The chemical problem at this site on the small ribosomal subunit protein bS6, from Alphaproteobacteria, was how to grip a surface of helices and strand that is dotted with carboxylates. Burying such groups costs them their water, so a binder has to offer polar partners in return while still fitting the nonpolar patches between them.

The target sequence was: MPLYEHVFISRQDLSGAQAESLVEHFGTVLSDNGGKVVDTEYWGVKTMAYKINKNRKGHYAYMRTDAPSDAVQEMERLMRLHDDVMRVLTIKVDEHQEGPSIQMQKRDEREDRRRERR

The starting antibody Fv was: VH: EVQLVESGGGLVQPGGSLRLSCAASGFTFSSYAIHWVRQAPGKGLEWVAATIIYSGRTTYADSVKGRFTISADTSKNTAYLQMNSLRAEDTAVYYCARKDIGGPSGMDYWGQGTLVTVSS VL: DIQMTQSPSSLSASVGDRVTITCRASQSIYRFLAWYQQKPGKAPKLLIYSASTLQSGVPSRFSGSRSGTDFTLTISSLQPEDFATYYCQQYSGGRTFGQGTKVEIK

A model of the two together, with the target as the first chain:
């Protein structure tokens, strides 16, 4: 089956827990459609690099998947219809990285240093 | 009240066929996936197949691909498992269960099961 | 294929005991794990989904947790009705059950 990476962005006024629930929801949609969710990450609230509303922020979520293309298309269709999802990006890849993404490694290091100094 | 009732189990010889039914009531059938899960006597649970009712999409365990076909008839609120080329290792109690599409990721209601025995 | 290794295979306990059952996934499944309870002659019953979320109507003495690919079901104070077999199930890709843990009265 083809390999993909996904980033989707949900609206800022959700809680972190609500944003993580969306990851589970869409991961389950993919697995119900015959795909496999290899890994997921929640990157937290970030500023979107999009034009018109440049100061707009959102919850960034990341998924690594191994799925038939029609299962990915169904997940994307439901993401784009979801009231809380603002953006969806899917990239087909040749292989998945093992372990946490660079985004997670940097985020965790900063949070650990802050808690220690407190 | 939510109900799932399996039927169609029985004794069959190796190489034979059976069709199981899962009659659903008390919920909006098209909002769910129907799963079949089996349990050999004295053994654990094994997932078999699923169908997403609104789309008709099906998935199968490798152990049954090419031999079993899952389907549904929305006019009768019933899912089916057509089992062909049956083997002794297919002997089990077969449960149907529902899973809410887009909801929590568990099979929240199960039928009581129907016994399939594959023996000479 | 994602394998679920459940431990222990069986345990004996008394009413009031704290009981812990574990499942290990062969690869990352994030939080896509459910726990089921099954009594003899009956269908399984969903206890926990998303690794730690209690299904409606399930007593609060049941809890679930995740650490990486290790998942734990805990019964804080075992009751007579809790003597059963417990299964974990992953739903990250396909649906794979652990082999089960039988909880017996000592």
């Amino acid at each position: 089956m083809p390999l993909y990476e996904h980033v989707f962005i949900s609206r800022q006024d959700l809680s972190g827990a609500q944003a993580e629930s969306l990851v589970e929801h869409f991961g389950t949609v993919l697995s119900d459609n015959g795909g496999k969710v290899v890994d997921t990450e929640y990157w937290g609230v970030k500023t979107m690099a999009y034009k018109i509303n440049k100061n707009r922020k959102g919850h960034y979520a990341y998924m690594r998947t191994d799925a038939p293309s029609d299962a990915v298309q169904e997940m994307e269709r439901l993401m784009r219809l979801h009231d809380d999802v603002m953006r969806v990006l899917t990239i087909k890849v040749d292989e998945h990285q093992e372990g946490p993404s660079i985004q997670m490694q940097k985020r965790d290091e900063r949070e650990d240093r802050r808690r220690e100094r407190r | 009240e939510v109900q799932l009732v399996e039927s169609g189990g029985g004794l069959v010889q190796p190489g034979g066929s059976l069709r199981l039914s899962c009659a659903a009531s008390g919920f909006t059938f098209s909002s769910y996936a129907i799963h079949w899960v089996r349990q050999a006597p004295g053994k654990g649970l094994e997932w078999v197949a699923a169908t997403i009712i609104y789309s008709g999409r099906t998935t199968y365990a490798d152990s049954v691909k090419g031999r079993f076909t899952i389907s549904a008839d929305t006019s009768k609120n019933t899912a089916y498992l057509q089992m062909n080329s049956l083997r002794a290792e297919d002997t089990a109690v077969y449960y149907c269960a529902r899973k809410d599409i887009g909801g929590p990721s568990g099979m929240d209601y199960w039928g009581q099961g129907t016994l399939v025995t594959v023996s000479s | 294929d994602i394998q679920m290794t459940q431990s222990p295979s069986s345990l004996s306990a008394s009413v009031g005991d704290r009981v812990t059952i574990t499942c290990r996934a062969s690869q990352s499944i994030y939080r896509f794990l459910a726990w089921y309870q099954q009594k003899p002659g009956k269908a399984p019953k969903l206890l926990i989904y998303s690794a730690s979320t209690l299904q409606s109507g399930v007593p609060s003495r049941f809890s679930g947790s995740r650490s990486g690919t290790d998942f734990t079901l805990t019964i804080s104070s075992l009751q007579p009705e809790d003597f059963a077999t417990y299964y974990c199930q992953q739903y990250s890709g396909g649906r794979t059950f652990g082999q089960g843990t039988k909880v017996e009265i000592k």

All structures and binding outcomes here came from computational prediction, with nothing measured. Numbering runs sequentially along each chain; antibody residues are marked heavy or light, and all others belong to the target. Each mutant was built on, and compared with, the best design so far, called the incumbent.

The first mutant, heavy p.Lys99His with light p.Ser28Ile, was a far poorer predicted binder and could not be placed reliably. Heavy Lys99, in CDR-H3, had formed a salt bridge with target Asp32, whereas light Ser28 only grazed the strand at Val37 to Asp39. A shorter, mostly neutral histidine would struggle to replace that charge pair, although the isoleucine may have contributed.

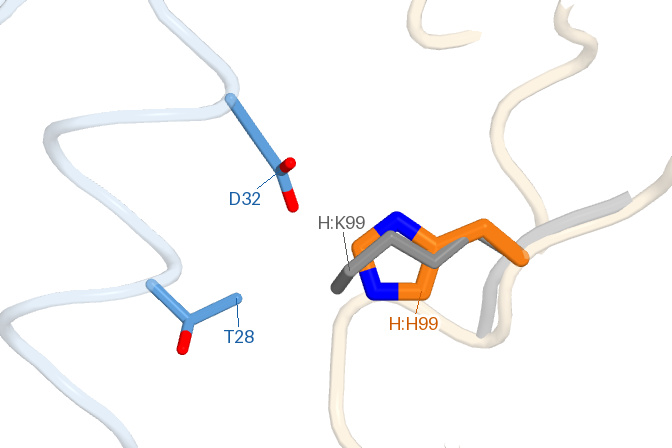
Heavy p.Lys99His is overlaid on the earlier pose near Thr28 and Asp32, with the old side chain gray, the new one orange and target residues blue. Dashes in these pictures mark polar contacts in a single prediction; the text follows the consensus of the predictions, so the two can differ.

With heavy p.Ser105Asn and light p.Phe32Ala, predicted affinity was much lower. Heavy Ser105 had made no consistent contact, but the ring of light Phe32, in CDR-L1, had lain against Glu24, Gly27 and Val37. No dependable pose emerged, plausibly because a methyl group could not fill the space over the glycine.

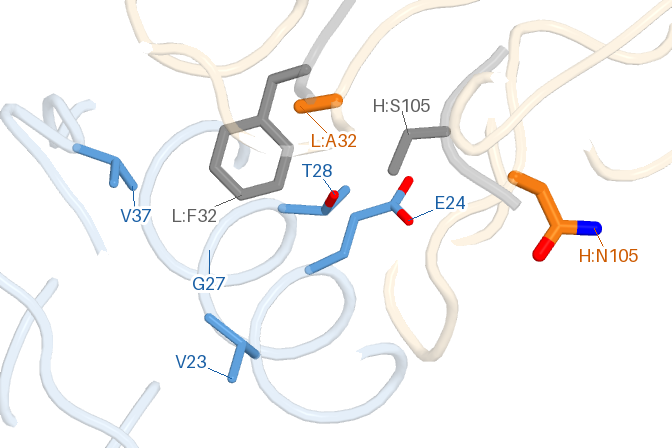
Light p.Phe32Ala and heavy p.Ser105Asn are shown with target Glu24, Gly27 and Val37.

Combining heavy p.Arg57Glu with light p.Tyr30Leu and p.Arg31Ile was predicted to destabilize the complex severely, leaving its geometry uncertain. Heavy Arg57, in CDR-H2, had paired with Asp70 and hydrogen-bonded to the Asn33 backbone; light Tyr30 had rested on Thr40, and light Arg31 had paired with Glu20. Removing two cations and introducing a carboxylate probably suited this acidic surface badly.

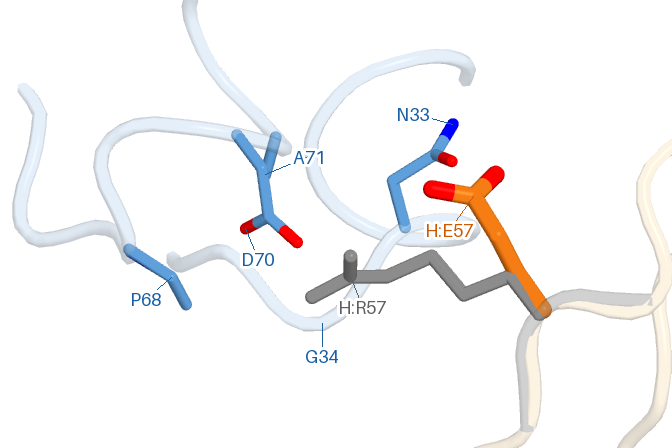
Heavy p.Arg57Glu is superposed on the earlier pose beside target Asn33 and Asp70.

Light p.Tyr30Ser with p.Ser92Asp was expected to reduce affinity sharply, and gave no trustworthy arrangement. The ring against Thr40 was gone, and a carboxylate replaced light Ser92 of CDR-L3, which had bonded to the Val37 backbone through both main chain and hydroxyl. A charge pressed against that strand may have been hard to accommodate.

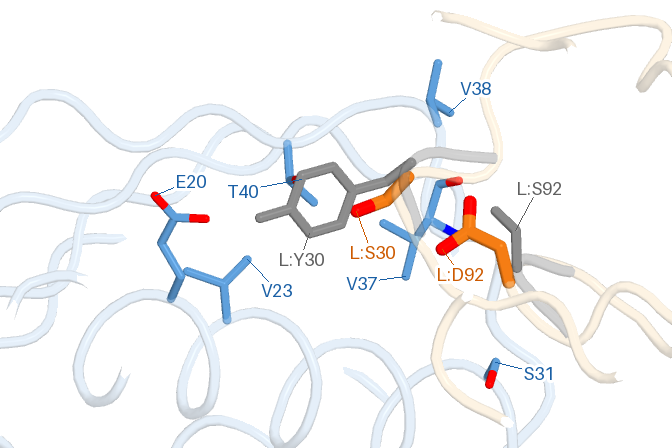
Light p.Ser92Asp and p.Tyr30Ser are laid onto the earlier pose near target Val37 and Thr40.

Heavy p.Gly103Ser with light p.Ser92Ala made a better predicted binder, which became the incumbent. Light Ala92 kept the main-chain bond to Val37, so the hydroxyl was evidently dispensable. Heavy Ser103 brushed Thr28 as well as His25, and neighboring heavy Pro104 settled against Glu24, while light Arg31 lost its bridge to Glu20. Either substitution could have supplied the gain.

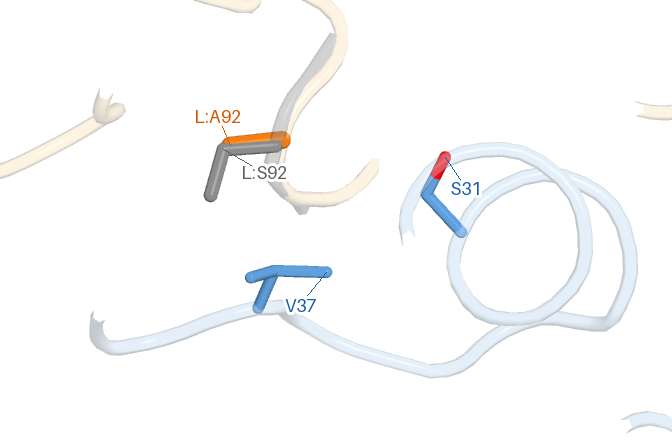
Light p.Ser92Ala is shown beside target Ser31 and Val37.

Predicted affinity was far lower for light p.Ser28Asp with p.Ser50Gly, whose docking was unresolved. Light Ser50, in CDR-L2, had hydrogen-bonded to Glu24, which a glycine side chain cannot do. Light Ser28 had only skimmed Val37 and Val38, but an aspartate there might have been repelled by nearby Asp39.

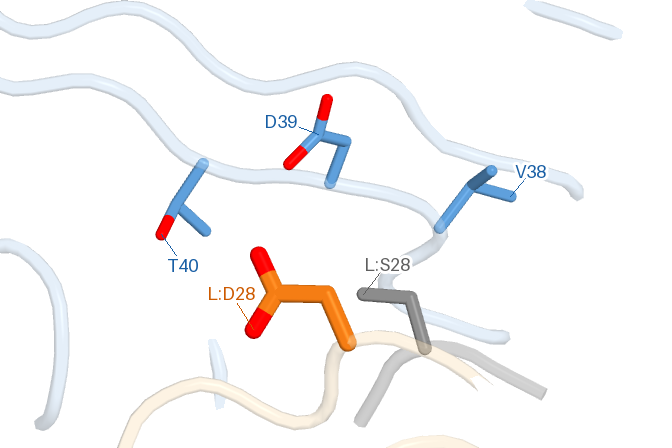
Light p.Ser28Asp is shown with target Val38, Asp39 and Thr40.

Heavy p.Lys99Arg and p.Ile101Thr, together with light p.Arg95Lys, left predicted affinity about the same, and the incumbent stayed. Both exchanged cations still paired with Asp32, suggesting that charge mattered more than its carrier. Heavy Thr101 only grazed His25. Heavy Pro104 gained packing on His25, while heavy Gly102 lost its backbone bond to that residue and heavy Ile52 left Asn33.

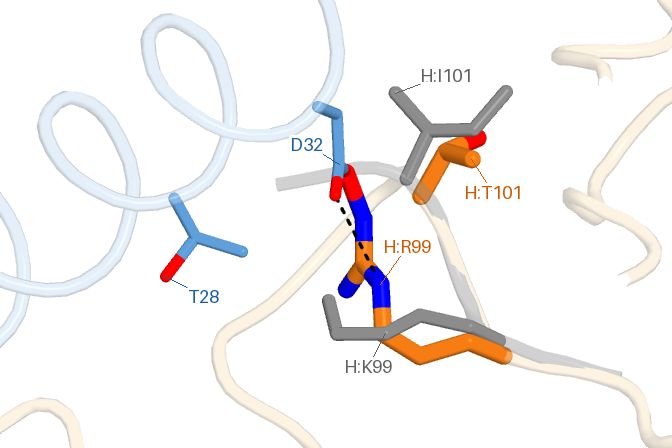
Heavy p.Lys99Arg and p.Ile101Thr are shown near target Thr28 and Asp32.

Heavy p.Tyr54Arg with light p.Arg95Lys was likewise an equivalent predicted binder and was not retained. The hydrogen bond from heavy Tyr54 to Glu74 disappeared, and the arginine found no lasting partner. Light Lys95 preserved the bridge to Asp32, on which heavy Lys99 now also packed. The Glu74 bond therefore seemed expendable.

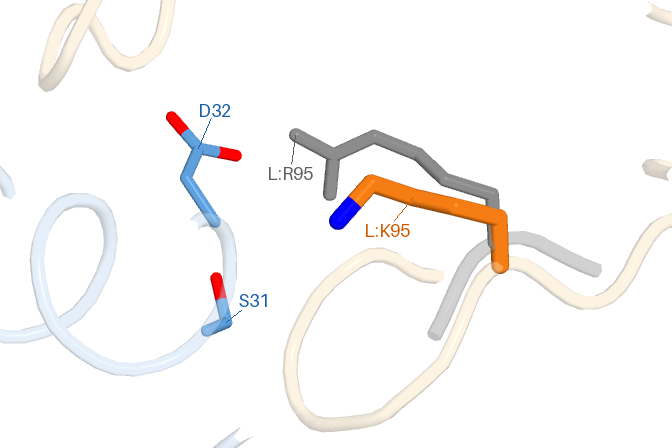
Light p.Arg95Lys is shown with target Ser31 and Asp32.

The mutant carrying heavy p.Tyr54Lys and p.Arg57Tyr with light p.Arg31Tyr was expected to reduce affinity greatly, and no convincing complex formed. The original residues had bound Glu74, Asp70 with Asn33, and, in this incumbent, Glu24, respectively. Since heavy Tyr54 had already been replaced without evident cost, the two lost arginine salt bridges were the likelier cause.

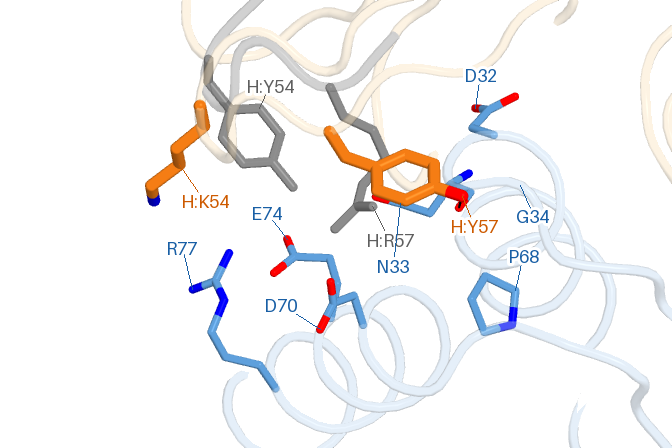
Heavy p.Arg57Tyr and p.Tyr54Lys are shown near target Asn33, Asp70 and Glu74.

Heavy p.Arg57Gln with light p.Ser28Tyr and p.Gly93Asn also gave a much poorer predicted binder, with no settled orientation. Glutamine might still hydrogen-bond to Asn33 but could not form the salt bridge to Asp70. Both light substitutions added bulk where contact had been faint, light Gly93 lying by Ser31, Gly35 and Lys36, so crowding was also possible.

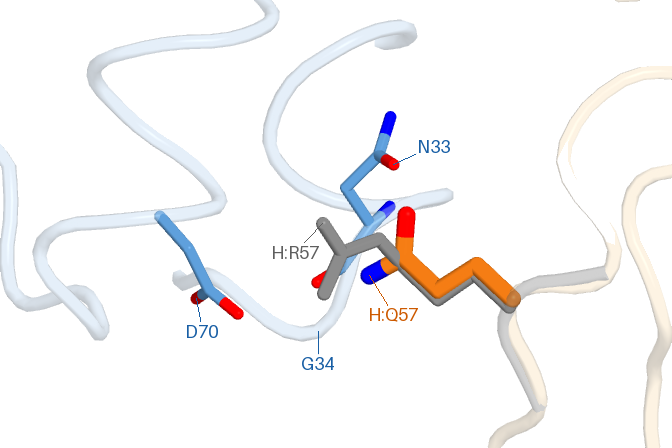
Heavy p.Arg57Gln is placed on the earlier pose near target Asn33, Gly34 and Asp70.

Light p.Tyr91Gln, p.Ala92Arg and p.Arg95Tyr were predicted to destabilize the complex strongly, and its pose could not be established. These CDR-L3 positions had provided backbone bonds to Ser31 and Val37 and a salt bridge to Asp32. Tyrosine removed that charge, and an arginine replacing the small alanine may have pushed the loop off the strand.

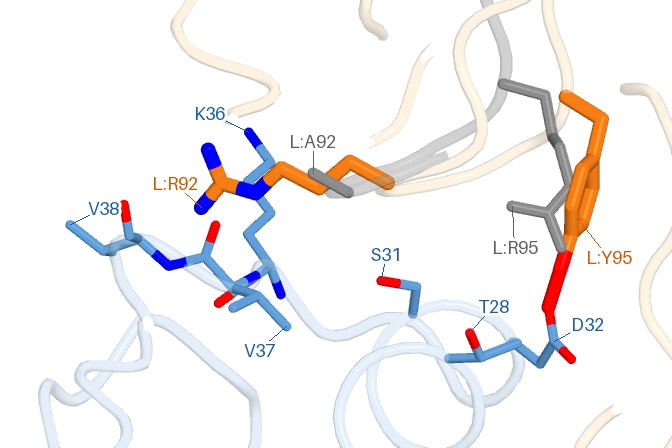
Light p.Ala92Arg and p.Arg95Tyr are shown with target Ser31, Asp32 and Val37.

Predicted affinity was higher with heavy p.Gly102Arg and p.Ser103Phe plus light p.Tyr30Val, and all three were carried forward. Light Val30 packed on Asp39 as well as Thr40, light Phe32 gained Thr28, and heavy Lys99 packed on Asp32. Heavy Arg102 kept the backbone bond to His25 but lost one to Asp32, while heavy Phe103 only brushed His25 and Thr28. Closer seating was a plausible explanation, though no single substitution could be credited.

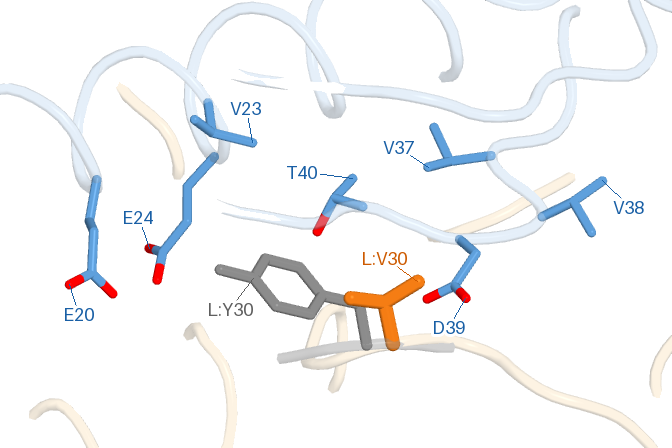
Light p.Tyr30Val is shown against target Asp39 and Thr40.

Heavy p.Arg57Tyr and p.Pro104Arg with light p.Tyr91Arg yielded a poorer predicted binder that docked differently. Heavy Tyr57 abandoned Asn33 and Asp70 for His25, Thr28, Val29 and Asp32. Heavy Arg104 paired with Asp39, far from the proline's seat on Glu24 and His25, and light Arg91 exchanged Thr28 and Ser31 for Glu24. The new salt bridges apparently did not repay the loss of the original fit.

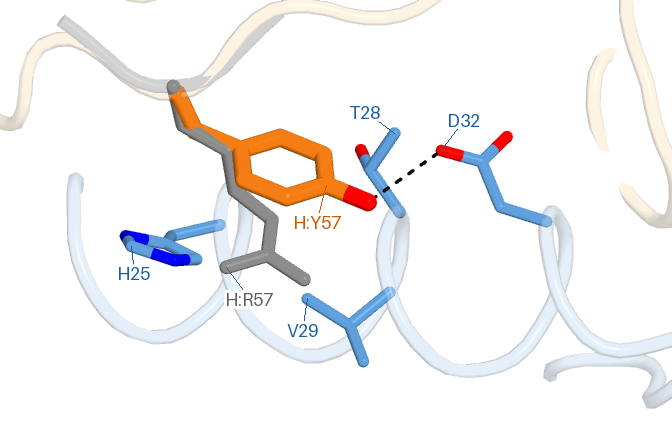
Heavy p.Arg57Tyr is shown near target His25, Thr28, Val29 and Asp32, with the old binder laid onto the new pose.

Heavy p.Lys99Arg with p.Ile101Thr, this time leaving light Arg95 intact, was expected to enhance affinity and became the incumbent. Heavy Arg99 maintained the Asp32 bridge, and heavy Thr101 withdrew from faint contacts with Val29 and Asp32. Heavy Ile52 lost Asn33, heavy Arg102 lost its His25 bond and light Phe32 lost Thr28, so the contacts did not explain the gain. The contrast with the earlier neutral result could have reflected light Arg95 or the altered background.

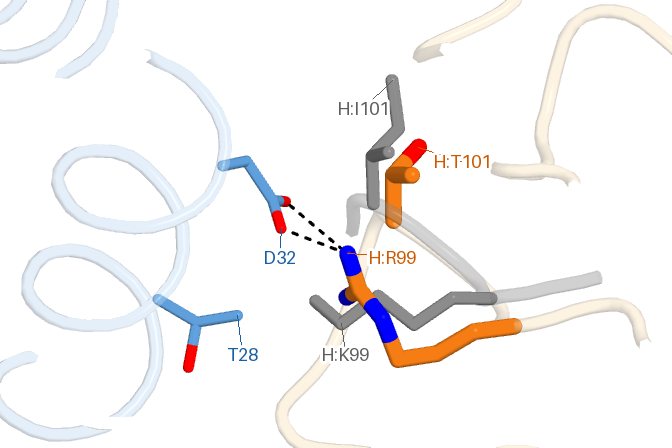
Heavy p.Lys99Arg and p.Ile101Thr are shown beside target Thr28 and Asp32.

For light p.Gln27Arg, p.Val30Glu and p.Ala92Leu, predicted affinity was much lower. Light Glu30 brought a like charge close to Asp39, and light Leu92 packed on Val37 without the main-chain bond. Light Arg27 traded Lys36 for the Val38 backbone, which light Ser28 had been binding and now released. Light Phe32 left Val37, and light Tyr91 swapped Ser31 for Glu24. Repulsion and bulk together probably disturbed the fit along the strand.

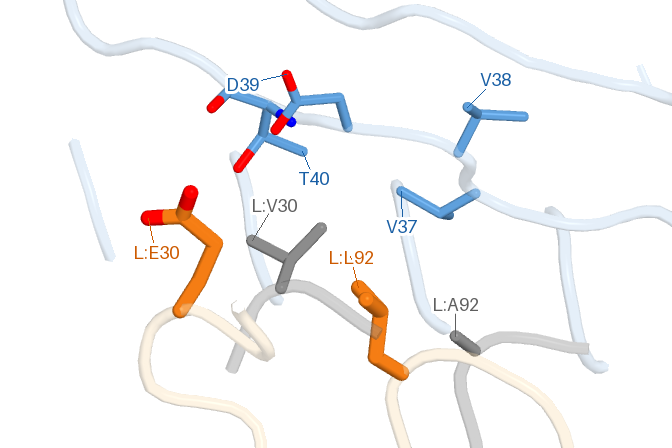
Light p.Val30Glu and p.Ala92Leu are shown along target Val37 to Thr40.

Restoring the starting residues with light p.Val30Tyr and p.Ala92Ser was predicted to destabilize the complex. Light Tyr30 reached Glu20 and Val23 while keeping Thr40, and light Ser92 regained its extra bond to Val37. However, the packing on Asp39 and the bond from light Ser28 to Val38 were lost, suggesting that the smaller pair let CDR-L1 lie better against the strand.

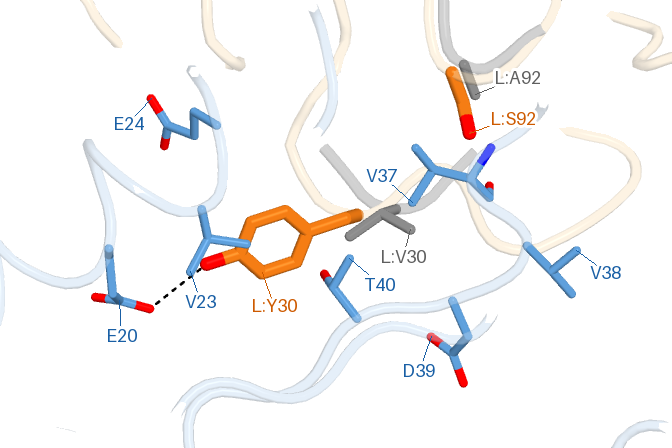
Light p.Val30Tyr and p.Ala92Ser are shown with target Glu20, Val23, Val37 and Thr40.

Heavy p.Thr101Ile with light p.Tyr91Arg and p.Gly93Asp produced a far poorer predicted binder. Heavy Ile101 again brushed Asp32, light Arg91 kept the backbone bond to Ser31, and light Asp93 packed on Lys36 without forming a salt bridge. The bond from light Ser28 to Val38 vanished once more, but these modest changes did not fully account for so large a drop.

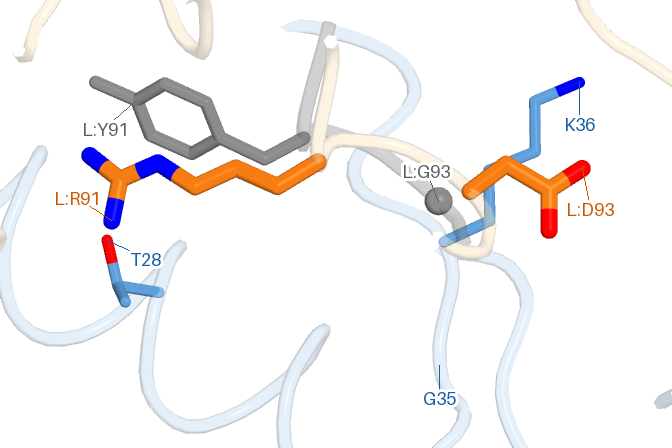
Light p.Tyr91Arg and p.Gly93Asp are shown near target Thr28, Gly35 and Lys36.

The best design overall carried heavy p.Lys99Arg, p.Ile101Thr, p.Gly102Arg and p.Gly103Phe with light p.Tyr30Val and p.Ser92Ala. It was a far better predicted binder than the start, with a confidently modelled interface.

Its sequence was: VH: EVQLVESGGGLVQPGGSLRLSCAASGFTFSSYAIHWVRQAPGKGLEWVAATIIYSGRTTYADSVKGRFTISADTSKNTAYLQMNSLRAEDTAVYYCARRDTRFPSGMDYWGQGTLVTVSS VL: DIQMTQSPSSLSASVGDRVTITCRASQSIVRFLAWYQQKPGKAPKLLIYSASTLQSGVPSRFSGSRSGTDFTLTISSLQPEDFATYYCQQYAGGRTFGQGTKVEIK

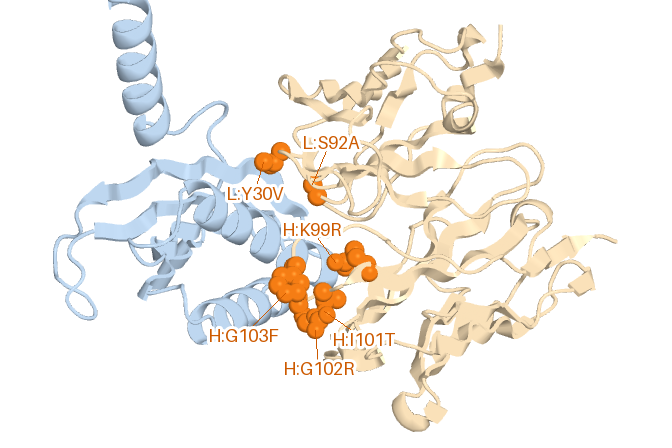
The whole final complex is shown with the target pale blue, the binder pale orange and side chains differing from the start as orange spheres.

The predictions favored cations facing the target's carboxylates: arginine at heavy 57 for Asp70 and Asn33, and arginine or lysine at heavy 99 and light 95 for Asp32, with arginine at both in the best design. Along the helix, they favored the ring of light Phe32 over Gly27, heavy Pro104 against Glu24 and His25, the light Ser50 hydroxyl at Glu24, and light Tyr91 with its backbone bound to Ser31. Along the strand, they preferred light Gln27 at Lys36 and compact residues at light Ser28, Val30, Ala92 and Gly93, leaving the Val37 and Val38 backbone available for hydrogen bonds. Because substitutions always came in groups, these preferences remained inferences. The changes to avoid were removing the anchoring cations or the light Phe32 ring, placing carboxylates near Asp39 or Asp70, and adding bulk at light 92.